The target was an N-acetyltransferase from Tupanvirus.

Target sequence: MSNSSQNNNKSMVDLFQPLLVLDSKLENYKTIQGKRINLELLLNNDDHKNFLVMCVQNYESGYIQSFFRESDVDMDLIKFYVDLYLEDNLLNYPKSKVLEGINYMIKLKTGQIIGVLQLYCCAEGLALGLFIDQKYSRQNYGTEAVNTAIEFVKKHTDIQMLVWECNITNIGSATVAKKCGFIHVGDIKDEDNHDLSVFYLNLF

Starting minibinder: MLKLKYKGISMTKEELIEDFKSDPENGSVAGLFILNYLAPKINEDPEETFEIIQEIKKLFKKNPEEAIKELADILFDLYEKKLS

This is the structural model for those sequences.
């Protein structure tokens, strides 16, 4: 039996933490519909796992790639690390105080998974991450996925601004950001000395 | 004493600082999110917002407790301007 009495004061952290705000929406919005694509919440199932394994095997996903940069990594080790990644993202997100992302598989209406869209916290607030399988690139699927996520955030939260960061040389990513209304506000260096372009989108 | 008020919470600057200190990593994110809430609406200048955020991020790397105090100062200055 707990010996503590509850304090009626609520934390500002809980009201303004954007991943906690979004977590309250996940039960009702496991699928967010777009025109040609759906955003399907990342789950621990074979279709999502196999797509993530493919991404790691080909080193095309920046947000996963840091776990698997070693040469000669075999398929069983890749599957093991994908399982750990899924466990961390599905069991503790966002109930821990660790700042993680909400991940959506980008799916064609046919069911084919073609990419990942991530909503994550950065120092500036809520940011978007995007990966599109090269096979489906340059067909505006990334732009549609991002616009679908923007409309979801605008409709269901009072989040005021979104952030986009990409390597300064990543012209494709910057083009998607600009098409979605993001404004380039400056460049920074990350902790690994990579040059990043920073973009903001005001939602109000 | 000025209190920052939002969604049924009301805090003085000192109370906000203590709230952020209880969980510095989440406090820093929440504080910068509140800054984005106040700054774009008051200022409507994305480049200025970027500069303010970069200065606060640099301070958080150097001295998190000082950064929390500075962030609280900025939030209350912006909040006071919003009320006037």
């Amino acid at each position: 039996m707990s010996n503590s009495s509850q304090n009626n004061n609520k934390s500002m952290v809980d009201l303004f933490q954007p991943l906690l705000v979004l977590d309250s929406k996940l039960e009702n919005y496991k699928t967010i519909q777009g025109k040609r694509i759906n955003l399907e919440l990342l789950l621990n199932n074979d279709d999502h796992k196999n797509f993530l394994v493919m991404c790691v095997q080909n080193y095309e996903s920046g947000y996963i790639q840091s776990f698997f940069r070693e040469s000669d990594v075999d398929m069983d080790l890749i599957k093991f690390y994908v399982d750990l990644y899924l466990e961390d993202n599905l069991l503790n997100y966002p109930k821990s105080k660790v700042l993680e992302g909400i991940n959506y598989m980008i799916k064609l209406k046919t069911g084919q998974i073609i990419g990942v869209l991530q909503l994550y916290c950065c120092a500036e607030g809520l940011a978007l991450g995007l990966f599109i399988d090269q096979k489906y690139s340059r067909q505006n699927y990334g732009t549609e996925a991002v616009n679908t996520a923007i409309e979801f955030v605008k409709k269901h939260t009072d989040i005021q601004m979104l952030v986009w960061e990409c390597n300064i040389t990543n012209i494709g990513s910057a083009t998607v950001a600009k098409k979605c209304g993001f404004i380039h506000v400056g460049d920074i260096k990350d902790e690994d000395n990579h040059d990043l372009s920073v973009f903001y989108l005001n939602l109000f | 004493m000025l209190k920052l008020k939002y969604k049924g919470i009301s805090m003085t600057k000192e109370e906000l600082i203590e709230d952020f200190k209880s969980d510095p990593e989440n406090g820093s994110v929440a504080g910068l999110f509140i800054l984005n809430y106040l700054a774009p609406k008051i200022n409507e200048d994305p480049e200025e917002t970027f500069e303010i955020i970069q200065e606060i991020k640099k301070l958080f790397k150097k001295n998190p407790e000082e950064a929390i105090k500075e962030l609280a100062d900025i939030l209350f200055d912006l909040y006071e301007k919003k009320l006037s």

All structures and outcomes described here were predicted by a model, and none was measured experimentally.

### Trial 1: E25D

E25D left the modelled interface essentially unchanged. In the binder's second helix, neither Glu25 nor the shorter Asp25 made consistent contact with the target. The starting design remained the baseline.

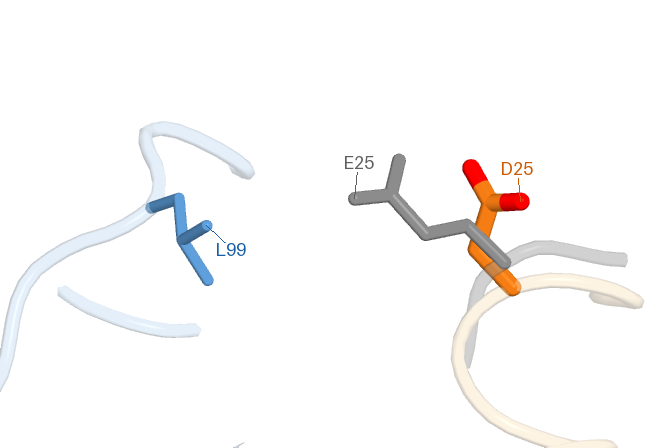
E25D near target Leu99, with the old side chain gray, the new one orange and the target blue. These views use one predicted model apiece and draw its polar contacts as dashes; the discussion ignores those that don't recur across predictions.

### Trial 2: F33L

The calculation was indifferent to F33L, which was not kept. Phe33, in binder helix 2, had rested against target Phe16 and Pro18, and leucine lost that packing. Binder Asp19 also lost its hydrogen bond to target Ser11, although a new contact between binder Ile42 and target Asn202 may have compensated.

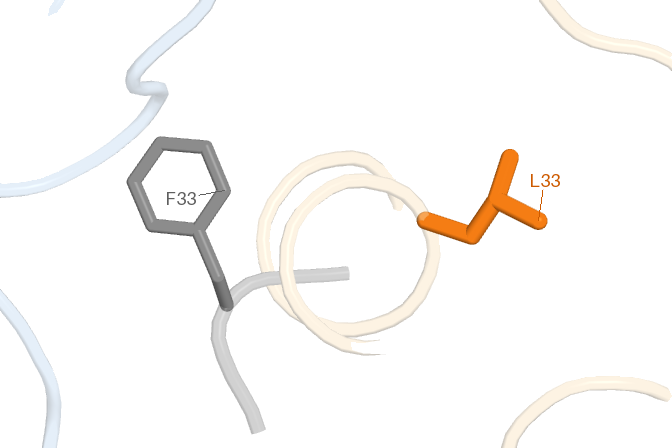
F33L, with the old binder superimposed on the new pose.

### Trial 3: N36K

N36K came out about even, so the baseline stood. Asn36, in binder helix 2, had touched target Met161 and hydrogen-bonded to the target backbone at Glu124. With lysine, the binder adopted a different pose, in which the backbone of Lys36 bonded to target Gln160.

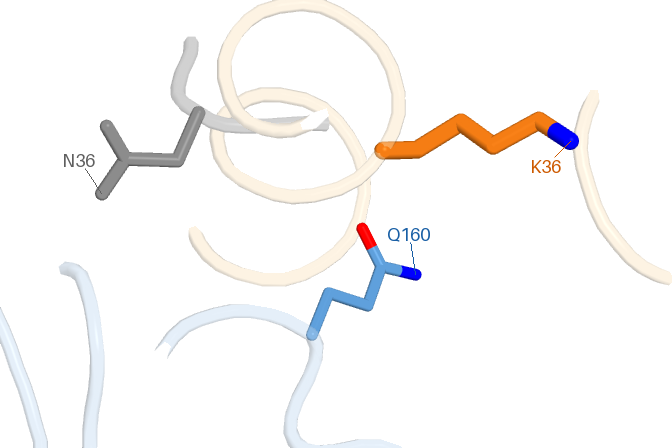
N36K and target Gln160, with the old binder superimposed on the new pose.

### Trial 4: F50T

With F50T, the modelled interface deteriorated sharply. Phe50, in binder helix 3, had lain across target strand residues Val185, Gly186, Ile188, Val198 and Tyr200. The variant could not be placed reliably, probably because small, polar threonine cannot cover this largely hydrophobic surface as an aromatic ring does.

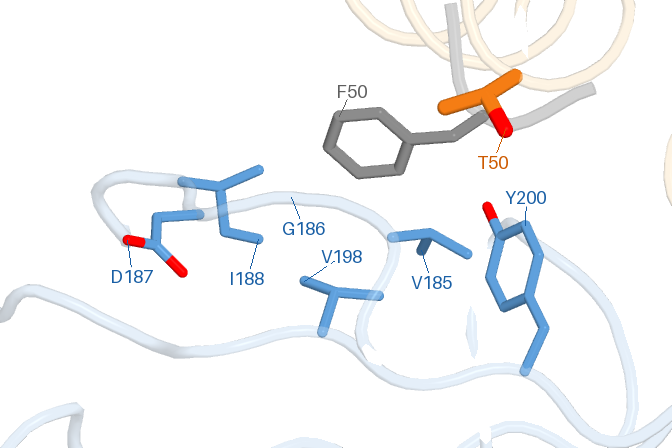
F50T overlaid on the earlier pose, with target Val185, Gly186, Ile188, Val198 and Tyr200.

### Trial 5: E47R

E47R was favored by the calculation and became the baseline. Glu47, in binder helix 3, had only grazed target Val185, whereas arginine packed against it, plausibly through its longer aliphatic stem. Neighboring binder Pro46 gained contacts with target Val185 and Tyr200, while binder Ile9 lost target Ser11. No new salt bridge appeared, so better packing seems the likelier explanation.

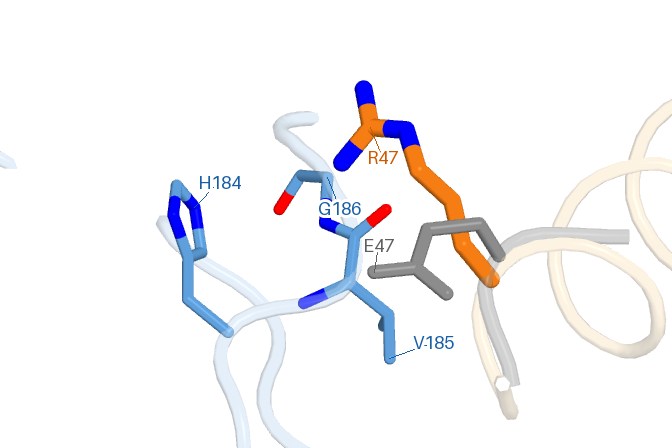
E47R beside target His184, Val185 and Gly186.

### Trial 6: T49E

The calculation disfavored T49E. Thr49, in binder helix 3, had packed against target Tyr200, but glutamate only brushed target Met161, Tyr200 and Asn202. The likely cost was trading a compact contact for a charge with no complementary partner.

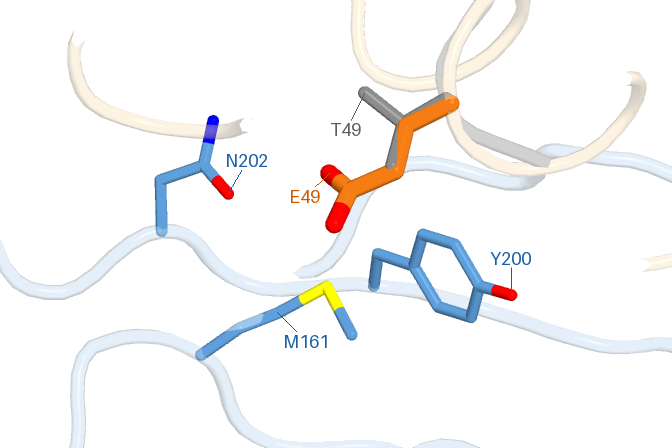
T49E near target Met161, Tyr200 and Asn202.

### Trial 7: K7Y+L16G+V29I

K7Y+L16G+V29I made the modelled interface deteriorate greatly. Lys7, in a binder loop, had touched target Leu15 and formed a salt bridge with target Asp158, while Leu16 in binder helix 1 had packed against target Met12. Neither replacement held a target contact, and binder position 29 had none before or after.

The pose shifted, binder Ile9 and Met11 also let go of target Met12, and binder Asp19 lost its bond to target Ser11. Disrupting the hydrophobic cluster around that methionine probably mattered, but no mutation could be blamed individually.

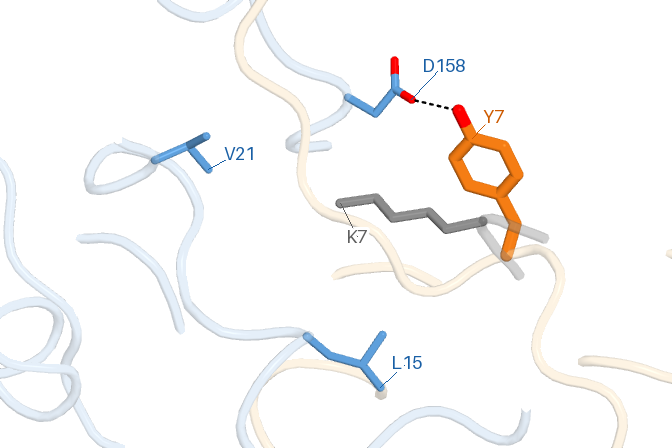
K7Y with target Leu15, Val21 and Asp158.

### Trial 8: P40K

P40K was strongly disfavored. In binder helix 2, lysine kept proline's contact with target Gln160 and added target Phe204, while binder Lys57 gained target Ala123. However, the pose shifted, separating binder Pro46 from target Ile183 and Val185, and binder Tyr6 from target Phe16. Proline restricts backbone geometry and may have helped seat both regions together.

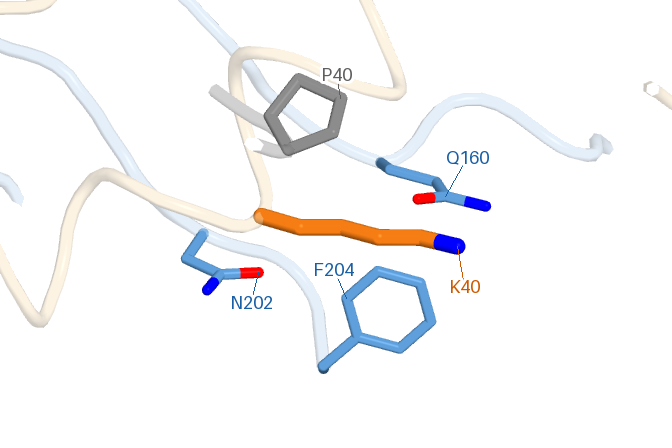
P40K among target Gln160, Asn202 and Phe204.

### Trial 9: K7T+F33Y+K57R

The modelled interface deteriorated with K7T+F33Y+K57R. Binder Thr7 touched target Gln17, giving up lysine's contacts with target Leu15 and Asp158. Binder Tyr33 met target Pro18, Cys121 and Leu126 instead of Phe16, and Arg57 in binder helix 3 preserved the salt bridge to target Glu124.

In the shifted pose, binder Ile9 and Met11 again lost target Met12. The resemblance to trial 7 suggests an anchoring role for binder Lys7, though neither trial isolated it.

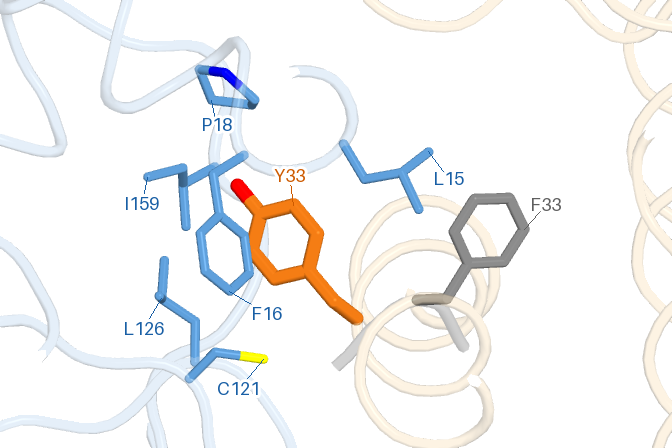
F33Y near target Phe16, Pro18, Cys121 and Leu126, with the old binder superimposed on the new pose.

### Trial 10: L4Y

L4Y made no appreciable difference and was not retained. In the binder's first strand, leucine and tyrosine both packed against target Met12, suggesting that a ring could fit there but added little.

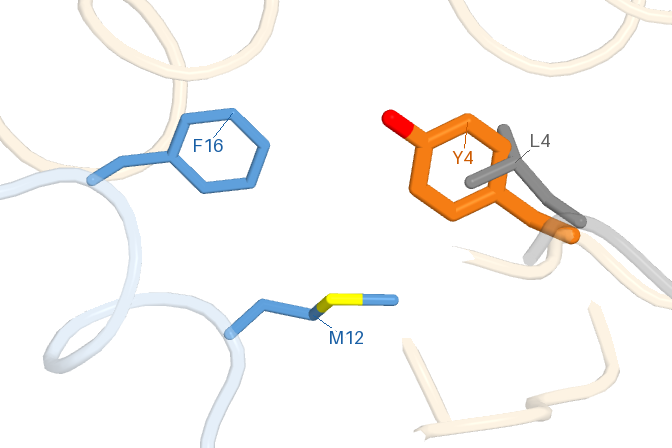
L4Y beside target Met12 and Phe16.

### Trial 11: L4M+V29A+F50L

The calculation heavily disfavored L4M+V29A+F50L, and no dependable pose emerged. In the baseline, binder Leu4 had touched target Met12, binder Val29 had no lasting contact, and binder Phe50 had covered the target patch around Val198. Given trial 4, losing the Phe50 ring is the leading suspect, even with a hydrophobic replacement, but the other mutations may have contributed.

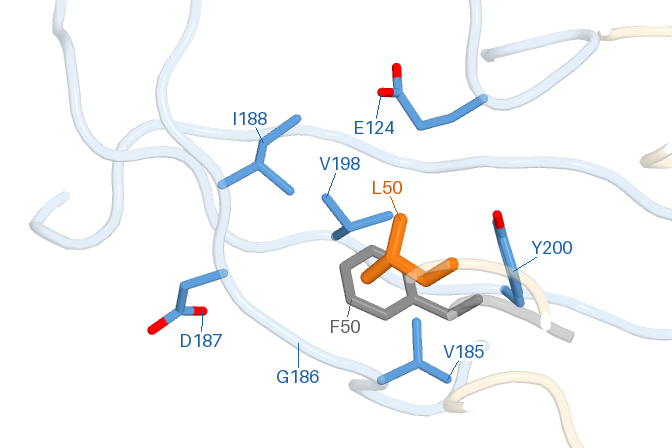
F50L with target Val185, Ile188, Val198, Tyr200 and their neighbors.

### Trial 12: F33R

With F33R, the modelled interface improved, giving a new baseline that also carried E47R. Binder Phe33 had by now contacted only target Phe16, whereas arginine reached both Phe16 and Pro18. Binder Ile9, Val29 and Asn36 gained packing against target Ser11, Phe16 and Glu124, respectively, while binder Tyr6 lost target Phe16 and binder Phe20 lost target Val13.

Leucine had also been tolerated here, so a ring seemed unnecessary. Arginine's reach and flexibility may have supplied the advantage.

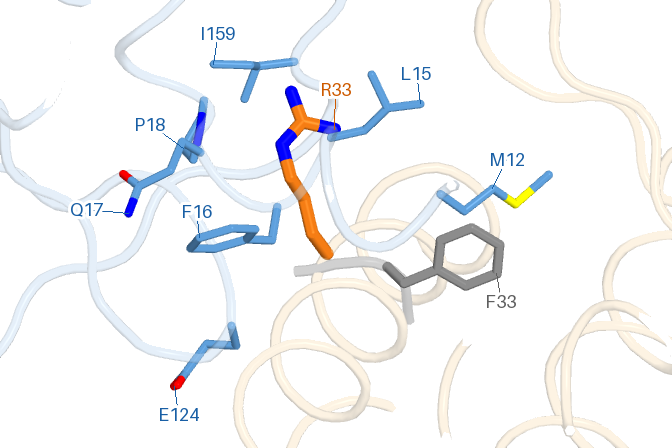
F33R with target Phe16, Pro18, Glu124 and surrounding residues.

### Trial 13: E44M

E44M was neither favored nor disfavored, and the baseline stayed. From this binder loop, both side chains merely skimmed target Asn202, apparently leaving methionine little to bury against. Binder Arg33 gained packing against target Glu124 as binder Asn36 lost it, and binder Pro46 left target Ile183 and Val185.

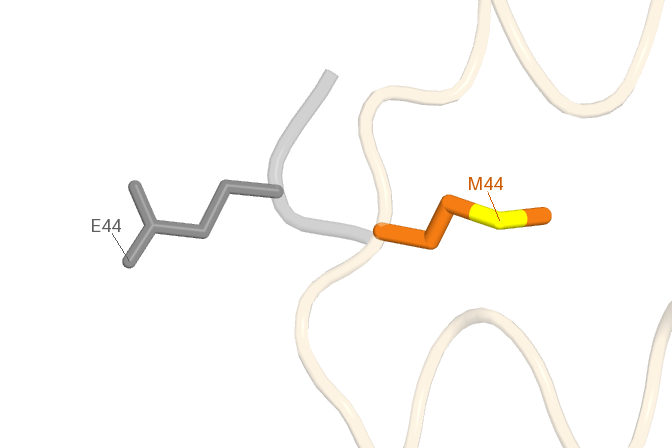
E44M, with the old binder superimposed on the new pose.

### Trial 14: V29F+L35I+E51K

V29F+L35I+E51K was disfavored. Val29, in binder helix 2, had touched target Phe16 and Ala123, but the bulkier phenylalanine kept only Ala123. Binder positions 35 and 51 had no persistent target contacts in either design. As the pose shifted, binder Leu4 moved from target Met12 to Leu15, and binder Lys7 lost target Leu15. The responsible mutation could not be identified from this trial.

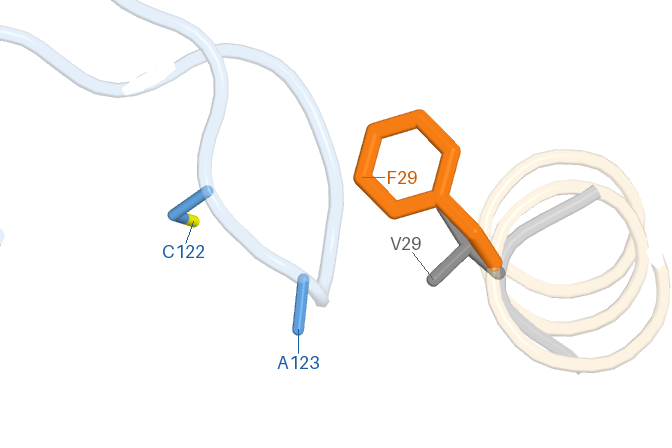
V29F near target Cys122 and Ala123, with the old binder superimposed on the new pose.

### Trial 15: L35I

On its own, L35I caused the modelled interface to deteriorate. Neither side chain engaged the target, yet the pose shifted. Despite some new contacts along binder helix 2, binder Lys7 lost target Leu15, and binder Ile9 lost target Ser11 and Met12.

The effect was presumably indirect, with beta-branched isoleucine altering how the helix sat within the binder. This mutation could also have contributed to the previous outcome.

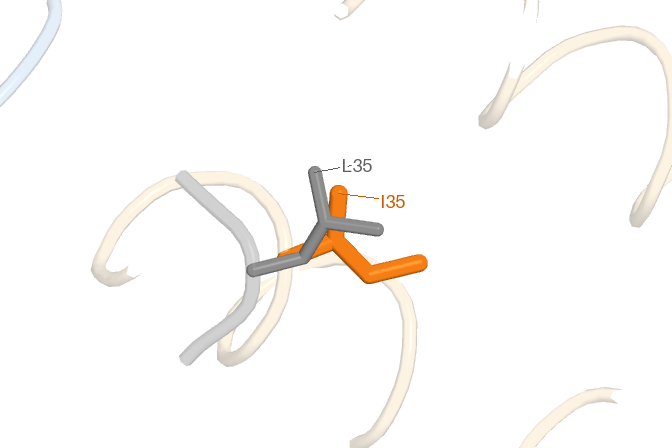
Close-up of L35I in the binder.

### Trial 16: N36S+K69E+K82L

N36S+K69E+K82L improved the modelled interface, and all three mutations were kept. Binder Ser36 retained the hydrogen bond to the backbone of target Glu124 while shedding asparagine's packing against target Glu124 and Met161. Positions 69 and 82, in binder helix 4, had no regular target contact before or after, and binder Pro40 lost target Asn202. These contacts do not explain the gain, and no single mutation can take the credit.

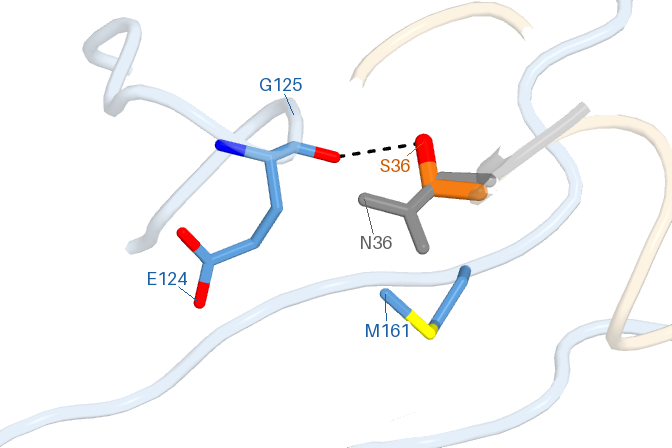
N36S beside target Glu124, Gly125 and Met161.

### What the predictions favor

The best design carried F33R+N36S+E47R+K69E+K82L. It was strongly favored over the start, and its interface was predicted with confidence.

Final minibinder: MLKLKYKGISMTKEELIEDFKSDPENGSVAGLRILSYLAPKINEDPRETFEIIQEIKKLFKKNPEEAIEELADILFDLYEKLLS

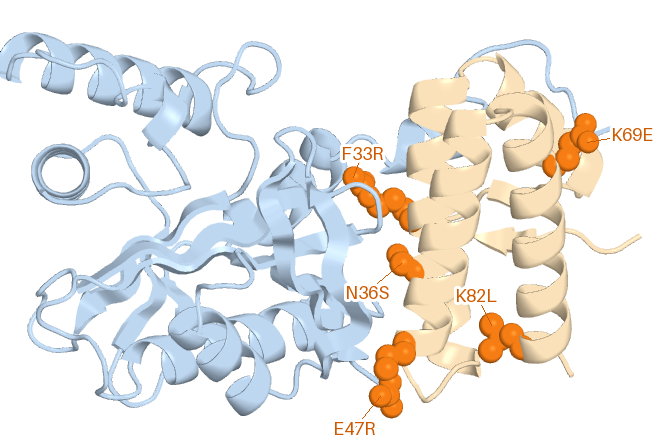
The final complex, with the target pale blue, the binder pale orange and side chains differing from the start as orange spheres.

The predictions favor a binder that covers two hydrophobic regions. On the target strands around Val185 and Tyr200, that means aromatic binder Phe50, supported by Pro46, Arg47 and Ile53. Around target Met12, it means nonpolar packing from binder Leu4, Tyr6, Ile9, Met11 and Leu16.

The favored polar contacts pair binder Lys7 with target Asp158, binder Lys57 with target Glu124, and binder Asp19 with target Ser11. Binder position 33 suits a long hydrogen-bond donor: in the final model, Arg33 bonded to the target backbone at Phe16, Cys122 and Ala123. A small polar residue at binder position 36 suffices to reach the backbone of target Glu124.

The calculations argue against shrinking binder Phe50, putting lysine in place of Pro40, or introducing glutamate at position 49. They also favor keeping binder Leu35, where even a conservative mutation without direct target contact was enough to disturb the modelled interface.